# Substitutions in a minibinder against a DUF2147 domain-containing protein

The target is a DUF2147 domain-containing protein from Betaproteobacteria.

Target sequence: MNRIAIALGLSLACTASFAQMTPVGLWKSVSDKDGSVTAEIRVVETAGVVSGKIERDLGPKAKPDDKCTDCKDDRKDQPIAGLEIIRGVKKAEGKDYWDGGTIVDPNGGTVYRVKLTPVDGGKKLEVRGYVGTPLFGRTQTWLRAQ

Starting binder: MSPEERRELKERILRILREARDYEEFKRRALEEAEKLGGGKEAEDLREDFRDMTREFYEEIRAAYLLNQ

Backbone model:
Amino acid sequence: MNRIAIALGLSLACTASFAQMTPVGLWKSVSDKDGSVTAEIRVVETAGVVSGKIERDLGPKAKPDDKCTDCKDDRKDQPIAGLEIIRGVKKAEGKDYWDGGTIVDPNGGTVYRVKLTPVDGGKKLEVRGYVGTPLFGRTQTWLRAQ
Amino acid sequence: MSPEERRELKERILRILREARDYEEFKRRALEEAEKLGGGKEAEDLREDFRDMTREFYEEIRAAYLLNQ
């Protein structure tokens, strides 16, 4: 009995630190043009795979019935609200980022490879969409809401 | 890397993309450029990306930068 209690006490601080540096959470996406919030994105992890959905579309031209008309896969003509935009992302072994998955831009249907890097103590998420390698990409920084 | 260094590297890699005859030549020459970079996390990540490049990555870059012209 005493051995179990000692082991639990030693691991608590380390666990809390790792929970903060994660792409999992609710994020406000931010336009790189003018700094406005354009959506709330819910990022979750299931069985080691990270995915993300638009929980709320907050763009200035957002309409409740907007659909991904330019999407080319199973997402074609699906509502923007609830759309799964991040798929198949996993922790890169030995790195401080997650990759191996994709992100779709619903405003054109283009699918990019994606790299997710929690920064600023987990308060921000660098979201880099790219073609081939990150060299051929663009980064947005999202702000943690939850 | 500075923003200027990154832009210059991208321009060199795109030139190699136009000149290379196939995926294997592109990968070899792109990695050679990455190996010339100095130290730092970004430079090492780029070297790793080009070492691990797949034909699928190469075809994506070609489609984005050559076939749309």
């Amino acid at each position: 009995m005493n051995r179990i209690a000692i082991a639990l006490g030693l691991s608590l601080a380390c666990t809390a630190s790792f929970a903060q540096m994660t792409p999992v959470g609710l994020w406000k996406s931010v336009s790189d043009k003018d700094g406005s919030v354009t959506a709330e994105i819910r990022v979750v992890e299931t069985a080691g795979v990270v995915s993300g959905k638009i929980e709320r579309d907050l763009g200035p031209k957002a309409k409740p019935d907007d659909k991904c008309t330019d999407c080319k896969d199973d997402r074609k003509d699906q509502p923007i609200a609830g759309l799964e935009i991040i798929r198949g992302v996993k922790k890169a072994e030995g790195k401080d980022y997650w990759d191996g998955g994709t992100i779709v831009d619903p405003n054109g249907g283009t699918v990019y490879r994606v790299k997710l890097t929690p920064v600023d103590g987990g308060k921000k998420l660098e979201v880099r969409g790219y073609v081939g390698t990150p060299l051929f990409g663009r980064t947005q920084t999202w702000l943690r809401a939850q | 890397m500075s923003p200027e260094e990154r832009r210059e590297l991208k321009e060199r890699i795109l030139r190699i993309l136009r000149e290379a005859r196939d995926y294997e030549e592109f990968k070899r020459r792109a990695l050679e450029e990455a190996e010339k970079l100095g130290g730092g996390k970004e430079a090492e990540d780029l070297r790793e990306d080009f070492r691990d490049m797949t034909r699928e990555f190469y075809e994506e870059i070609r489609a984005a930068y050559l076939l749309n012209q």

Nothing here is measured experimentally; all structures and binding effects are computational predictions.

## E48Q

Q: Is E48Q worth making in the binder?

A: Probably not; binding is predicted to fall. E48, in helix 3, forms a salt bridge with target K95, and the variant has no reliable pose. Glutamine is similar in size but neutral, suggesting that the charge matters. The starting binder remains the working design.

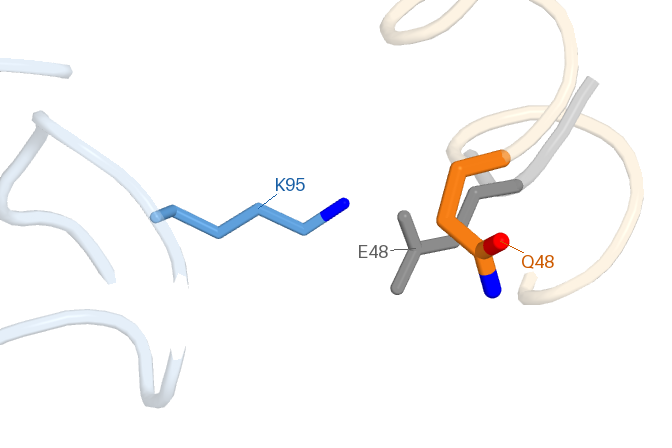
E48Q beside target K95, with the old side chain gray, the new one orange and the target's residues blue. Only one of the repeated predictions is pictured each time, with dashes for its possible hydrogen bonds; the text follows the consensus of the predictions, so the two can differ.

## K10M

Q: Does K10M push affinity up or down?

A: Sharply down, by prediction. K10, in helix 1, rests against target L135 and F136. Methionine might seem suited to these nonpolar neighbors, but no convincing complex emerges, and the contacts do not explain why.

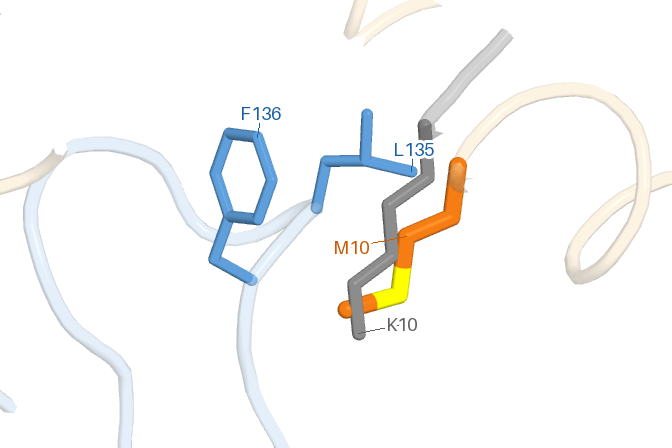
K10M with target L135 and F136.

## R6W

Q: Suppose R6W is present. Does the design become a poorer binder?

A: Yes, a much poorer one in the model. R6, in helix 1, only grazes target L135, and the variant cannot be placed reliably. A bulky aromatic ring may be ill suited to this peripheral position.

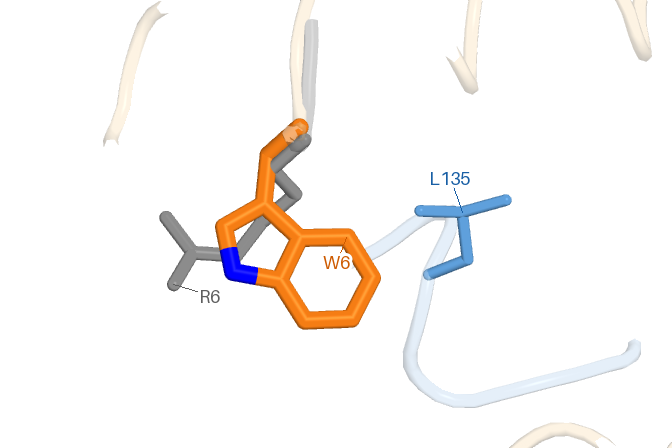
R6W near target L135, with the variant laid onto the earlier design's pose.

## I13V/D45E

Q: If I13V/D45E is made, does the binder lose its grip?

A: No, its predicted grip tightens greatly, and this becomes the working design. In helix 1, I13 touches target F136, while the smaller valine meets both L135 and F136. In helix 3, D45 pairs with target K95, while the longer glutamate reaches target K115, despite lying near the like charge of target D96. Binder D49 also gains packing against target P134, and binder E60 against target R113. Neither substitution can be credited alone.

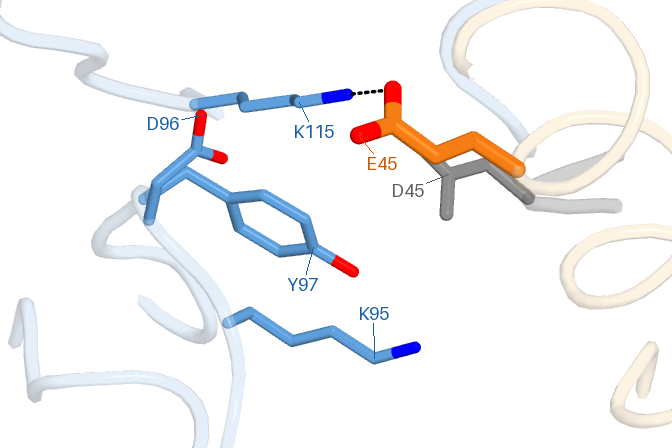
D45E with target K95, D96, Y97 and K115.

## L46V

Q: Does L46V gain or lose affinity compared with the working design?

A: It loses predicted affinity, so leucine stays. L46, in helix 3, leans on target L135, whereas valine makes no lasting contact. Binder V13 and F50 also lose target L135, although F50 picks up target T133. The shorter side chain probably loosens the nonpolar cluster around that target leucine.

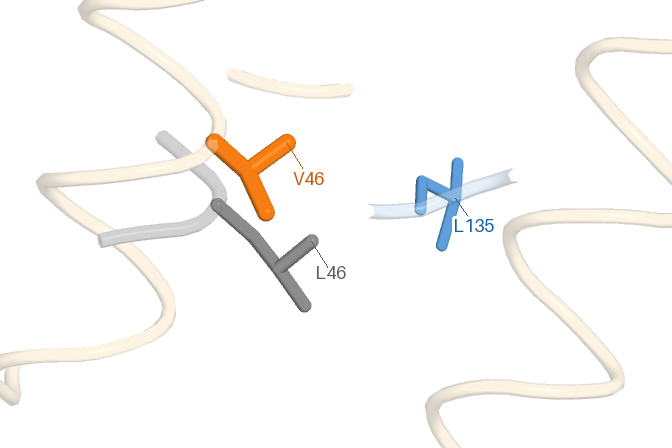
L46V with target L135.

## K41N/A64K

Q: Does K41N/A64K bind more tightly or more loosely than the working design?

A: Far more loosely, the prediction says, and the pair is dropped. K41, in helix 3, forms a salt bridge with target D96, and A64, in helix 4, sits against target V131. The variant's placement is uncertain. The lost charge, a long lysine crowding a nonpolar contact, or both could be responsible.

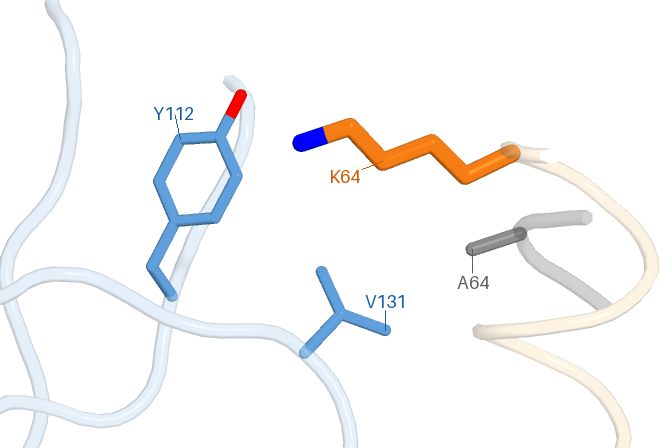
A64K with target Y112 and V131.

## K10L/K41R

Q: Is K10L/K41R worthwhile?

A: Probably not; weaker binding is expected. Leucine preserves K10's contacts with target L135 and F136, but arginine merely brushes target D96, where K41 makes a salt bridge. Binder F50 gains target F136, while binder D49 and E60 lose their packing against target P134 and R113, respectively. The weakened charge pair may contribute, but the two substitutions cannot be separated.

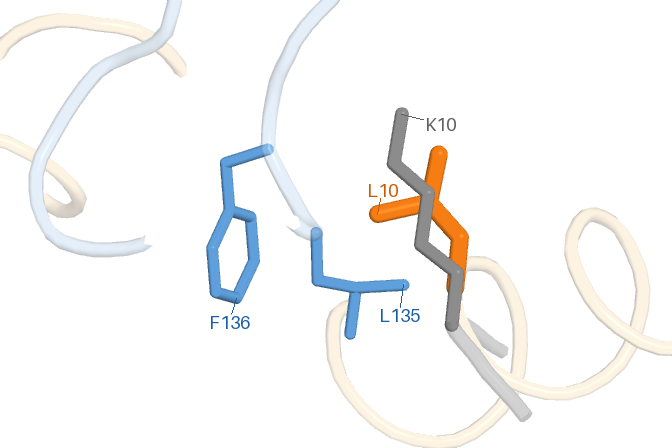
K10L with target L135 and F136.

## E48K/A64E

Q: Which way does E48K/A64E move affinity?

A: Far down, as computed. Reversing the charge at binder position 48 removes the salt bridge to target K95, and position 64 trades packing against target V131 for a hydrogen bond to target Y112.

Elsewhere, binder K41 leaves target D96 for the like-charged K95, binder K10 leaves target F136 and nears the like-charged R128, and binder V13 loses target L135. The new hydrogen bonds, including one from binder D49 to target T133, apparently cannot compensate.

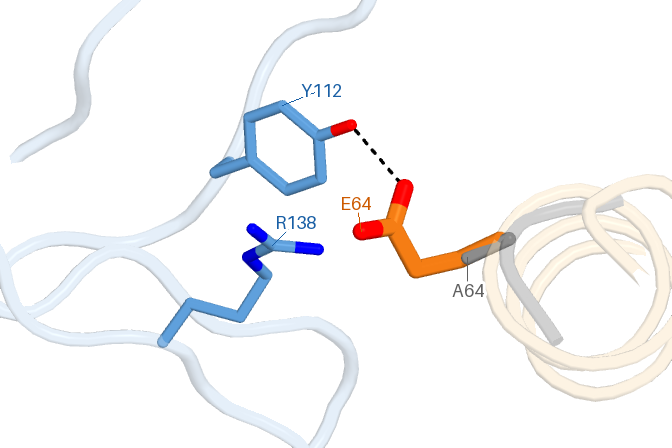
A64E with target Y112 and R138, with the old binder laid onto the new pose.

## F50I/I61E

Q: With F50I/I61E, is this a poorer binder?

A: Yes, it is predicted to be far poorer. F50, in helix 3, contacts target L135, and I61, in helix 4, lies against target G132 and F136. The variant yields no trustworthy pose. A charge in this nonpolar patch is plausibly costly, though losing the aromatic ring may matter too.

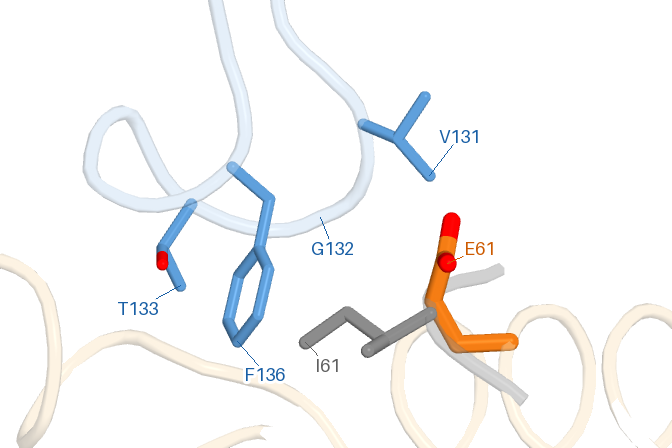
I61E with target V131, G132, T133 and F136, with the variant laid onto the earlier design's pose.

## D49E/A64L

Q: Does the binder lose grip with D49E/A64L?

A: Yes, its modelled grip loosens greatly. D49, in helix 3, fits against target T133 and P134, and binder A64 against target V131. Both replacements are larger and may crowd this target loop, but there is no dependable structure to confirm it.

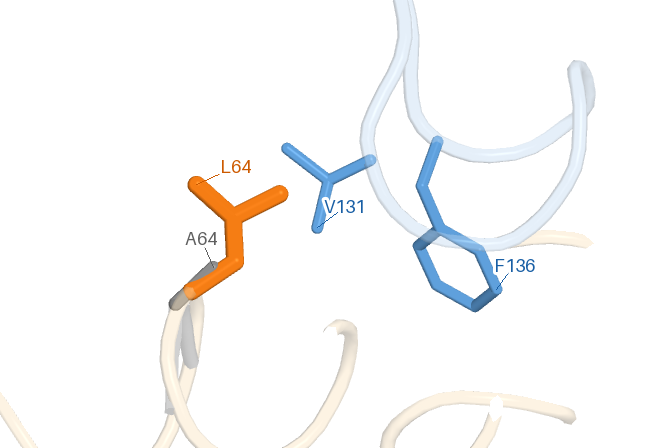
A64L with target V131 and F136, with the variant laid onto the earlier design's pose.

## M53L

Q: Does M53L gain or lose affinity?

A: It is predicted to lose affinity. M53, in a binder loop, has no consistent contact with the target, and leucine only skims target T133. This small difference does not explain the loss.

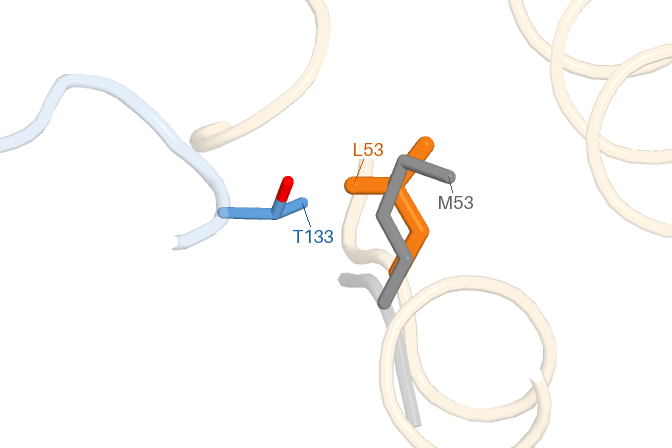
M53L with target T133.

## K10I

Q: Does K10I bind more tightly or more loosely than the working design?

A: Much more loosely, by prediction. Binder K10 lies along target L135 and F136, while the isoleucine variant finds no clear binding position. Methionine, leucine (alongside K41R) and isoleucine all fare worse, which suggests that lysine supplies something beyond nonpolar packing, perhaps through its charged tip.

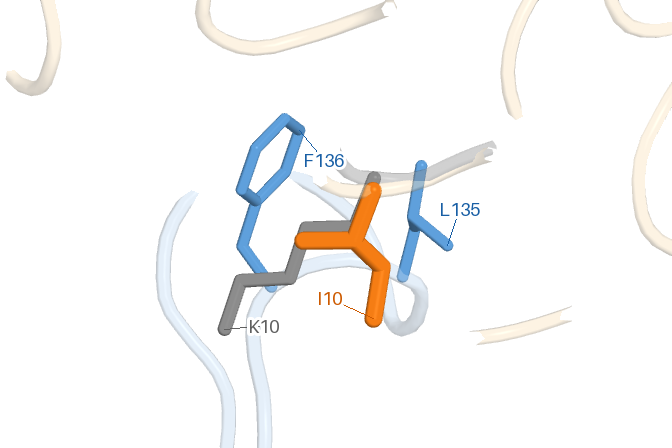
K10I with target L135 and F136, with the variant laid onto the earlier design's pose.

## E48Y/I61G

Q: Is E48Y/I61G worth adopting?

A: Probably not; binding is predicted to fall steeply, so the working design still carries just I13V/D45E. Tyrosine removes the charge that pairs with target K95. Glycine removes the side chain that meets target G132 and F136, and may destabilize helix 4. The variant's pose is unresolved, and either substitution could be to blame.

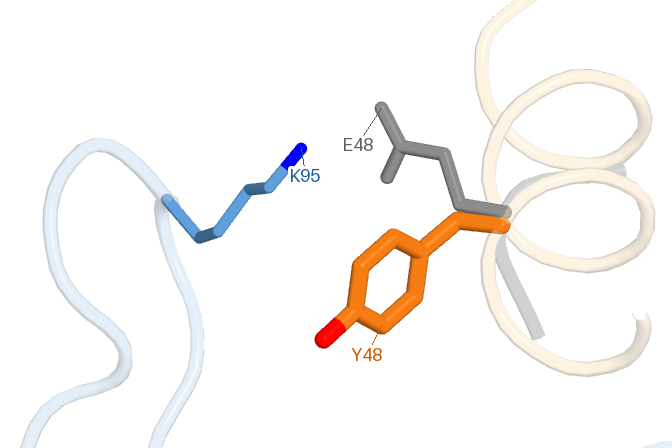
E48Y near target K95, with the variant laid onto the earlier design's pose.

## F57D

Q: Does F57D send affinity up or down?

A: Strongly up, in the prediction, and F57D joins the working design. F57, in helix 4, rests against target R113 and G132. Aspartate keeps the glycine contact and forms a salt bridge with the arginine, so a complementary charge seems to suit this spot better than a ring. Binder M53 also settles against target T133. The gain comes even though target R113 loses its salt bridge with binder E56 and its packing with binder E60.

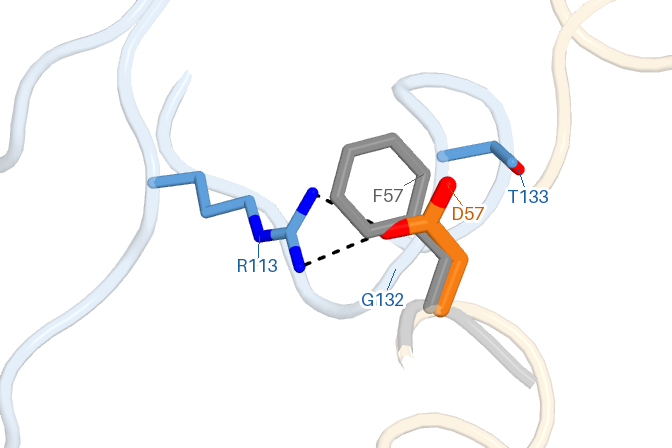
F57D with target R113, G132 and T133.

## E60N

Q: Suppose E60N is added. Does binding suffer?

A: Yes, a large loss is predicted, and glutamate stays. E60, in helix 4, makes a salt bridge with target R113 and a hydrogen bond to the backbone of target G132. The shorter, neutral asparagine makes neither and scarcely reaches target V131. Binder L46 also loses target L135, while binder F50 gains target T133. Both reach and charge probably count here.

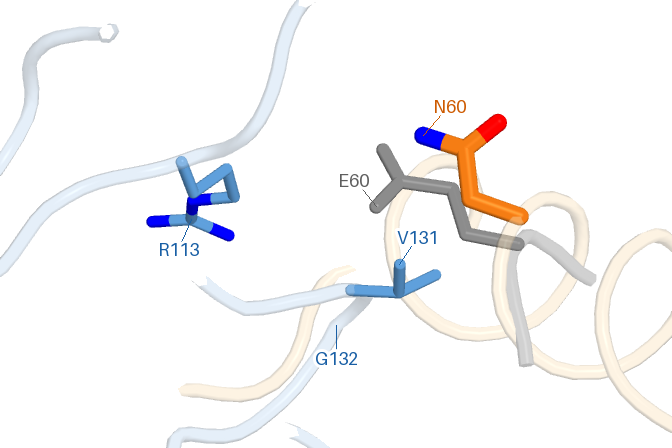
E60N with target R113, V131 and G132.

## G38P

Q: If G38P is made, does the grip loosen?

A: No, the predicted grip stays about the same, and the working design is unchanged. Neither glycine nor proline at this binder loop position holds any persistent contact with the target, which may explain the tolerance.

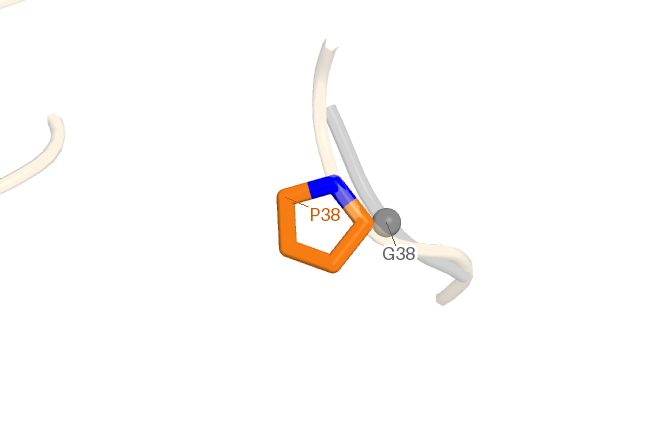
G38P, with no target residue close enough to be drawn.

## The design with I13V/D45E/F57D

The best design overall carries I13V/D45E/F57D. It is predicted to bind far better than the starting binder, and its interface is modelled with confidence.

Final binder: MSPEERRELKERVLRILREARDYEEFKRRALEEAEKLGGGKEAEELREDFRDMTREDYEEIRAAYLLNQ

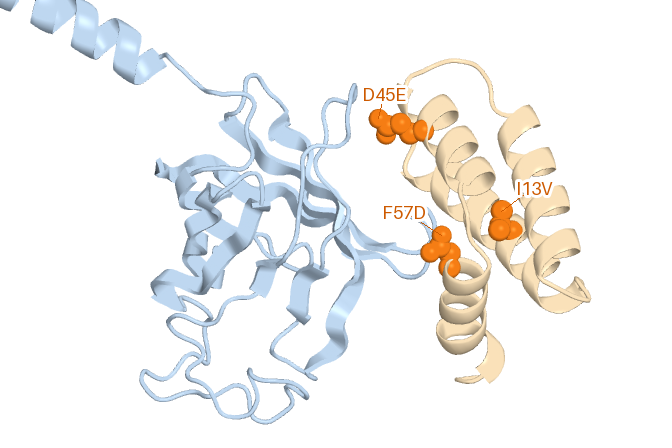
The whole final complex, with the target pale blue, the binder pale orange and the side chains that differ from the start as orange spheres.

## What this target wants from a binder

The predictions favor a nonpolar cradle for the target loop from V131 to F136. Binder L9, K10, V13, L46 and F50 surround target L135, while binder K10, V13, L14, I61 and Y65 meet target F136. Leucine does better than valine at binder position 46, and lysine better than the nonpolar replacements at 10. A small A64 and a nonpolar I61 also appear preferable in the binder, though that evidence comes only from paired substitutions.

Around this cradle, the predictions favor complementary charges: binder D57 and E60 for target R113, binder E48 for target K95, binder K41 for target D96, and binder E45, introduced together with V13, for target K115. They argue against neutralizing or reversing these charges, removing the packing around target L135 and F136, and adding bulk or charge where the binder meets the loop's nonpolar side chains.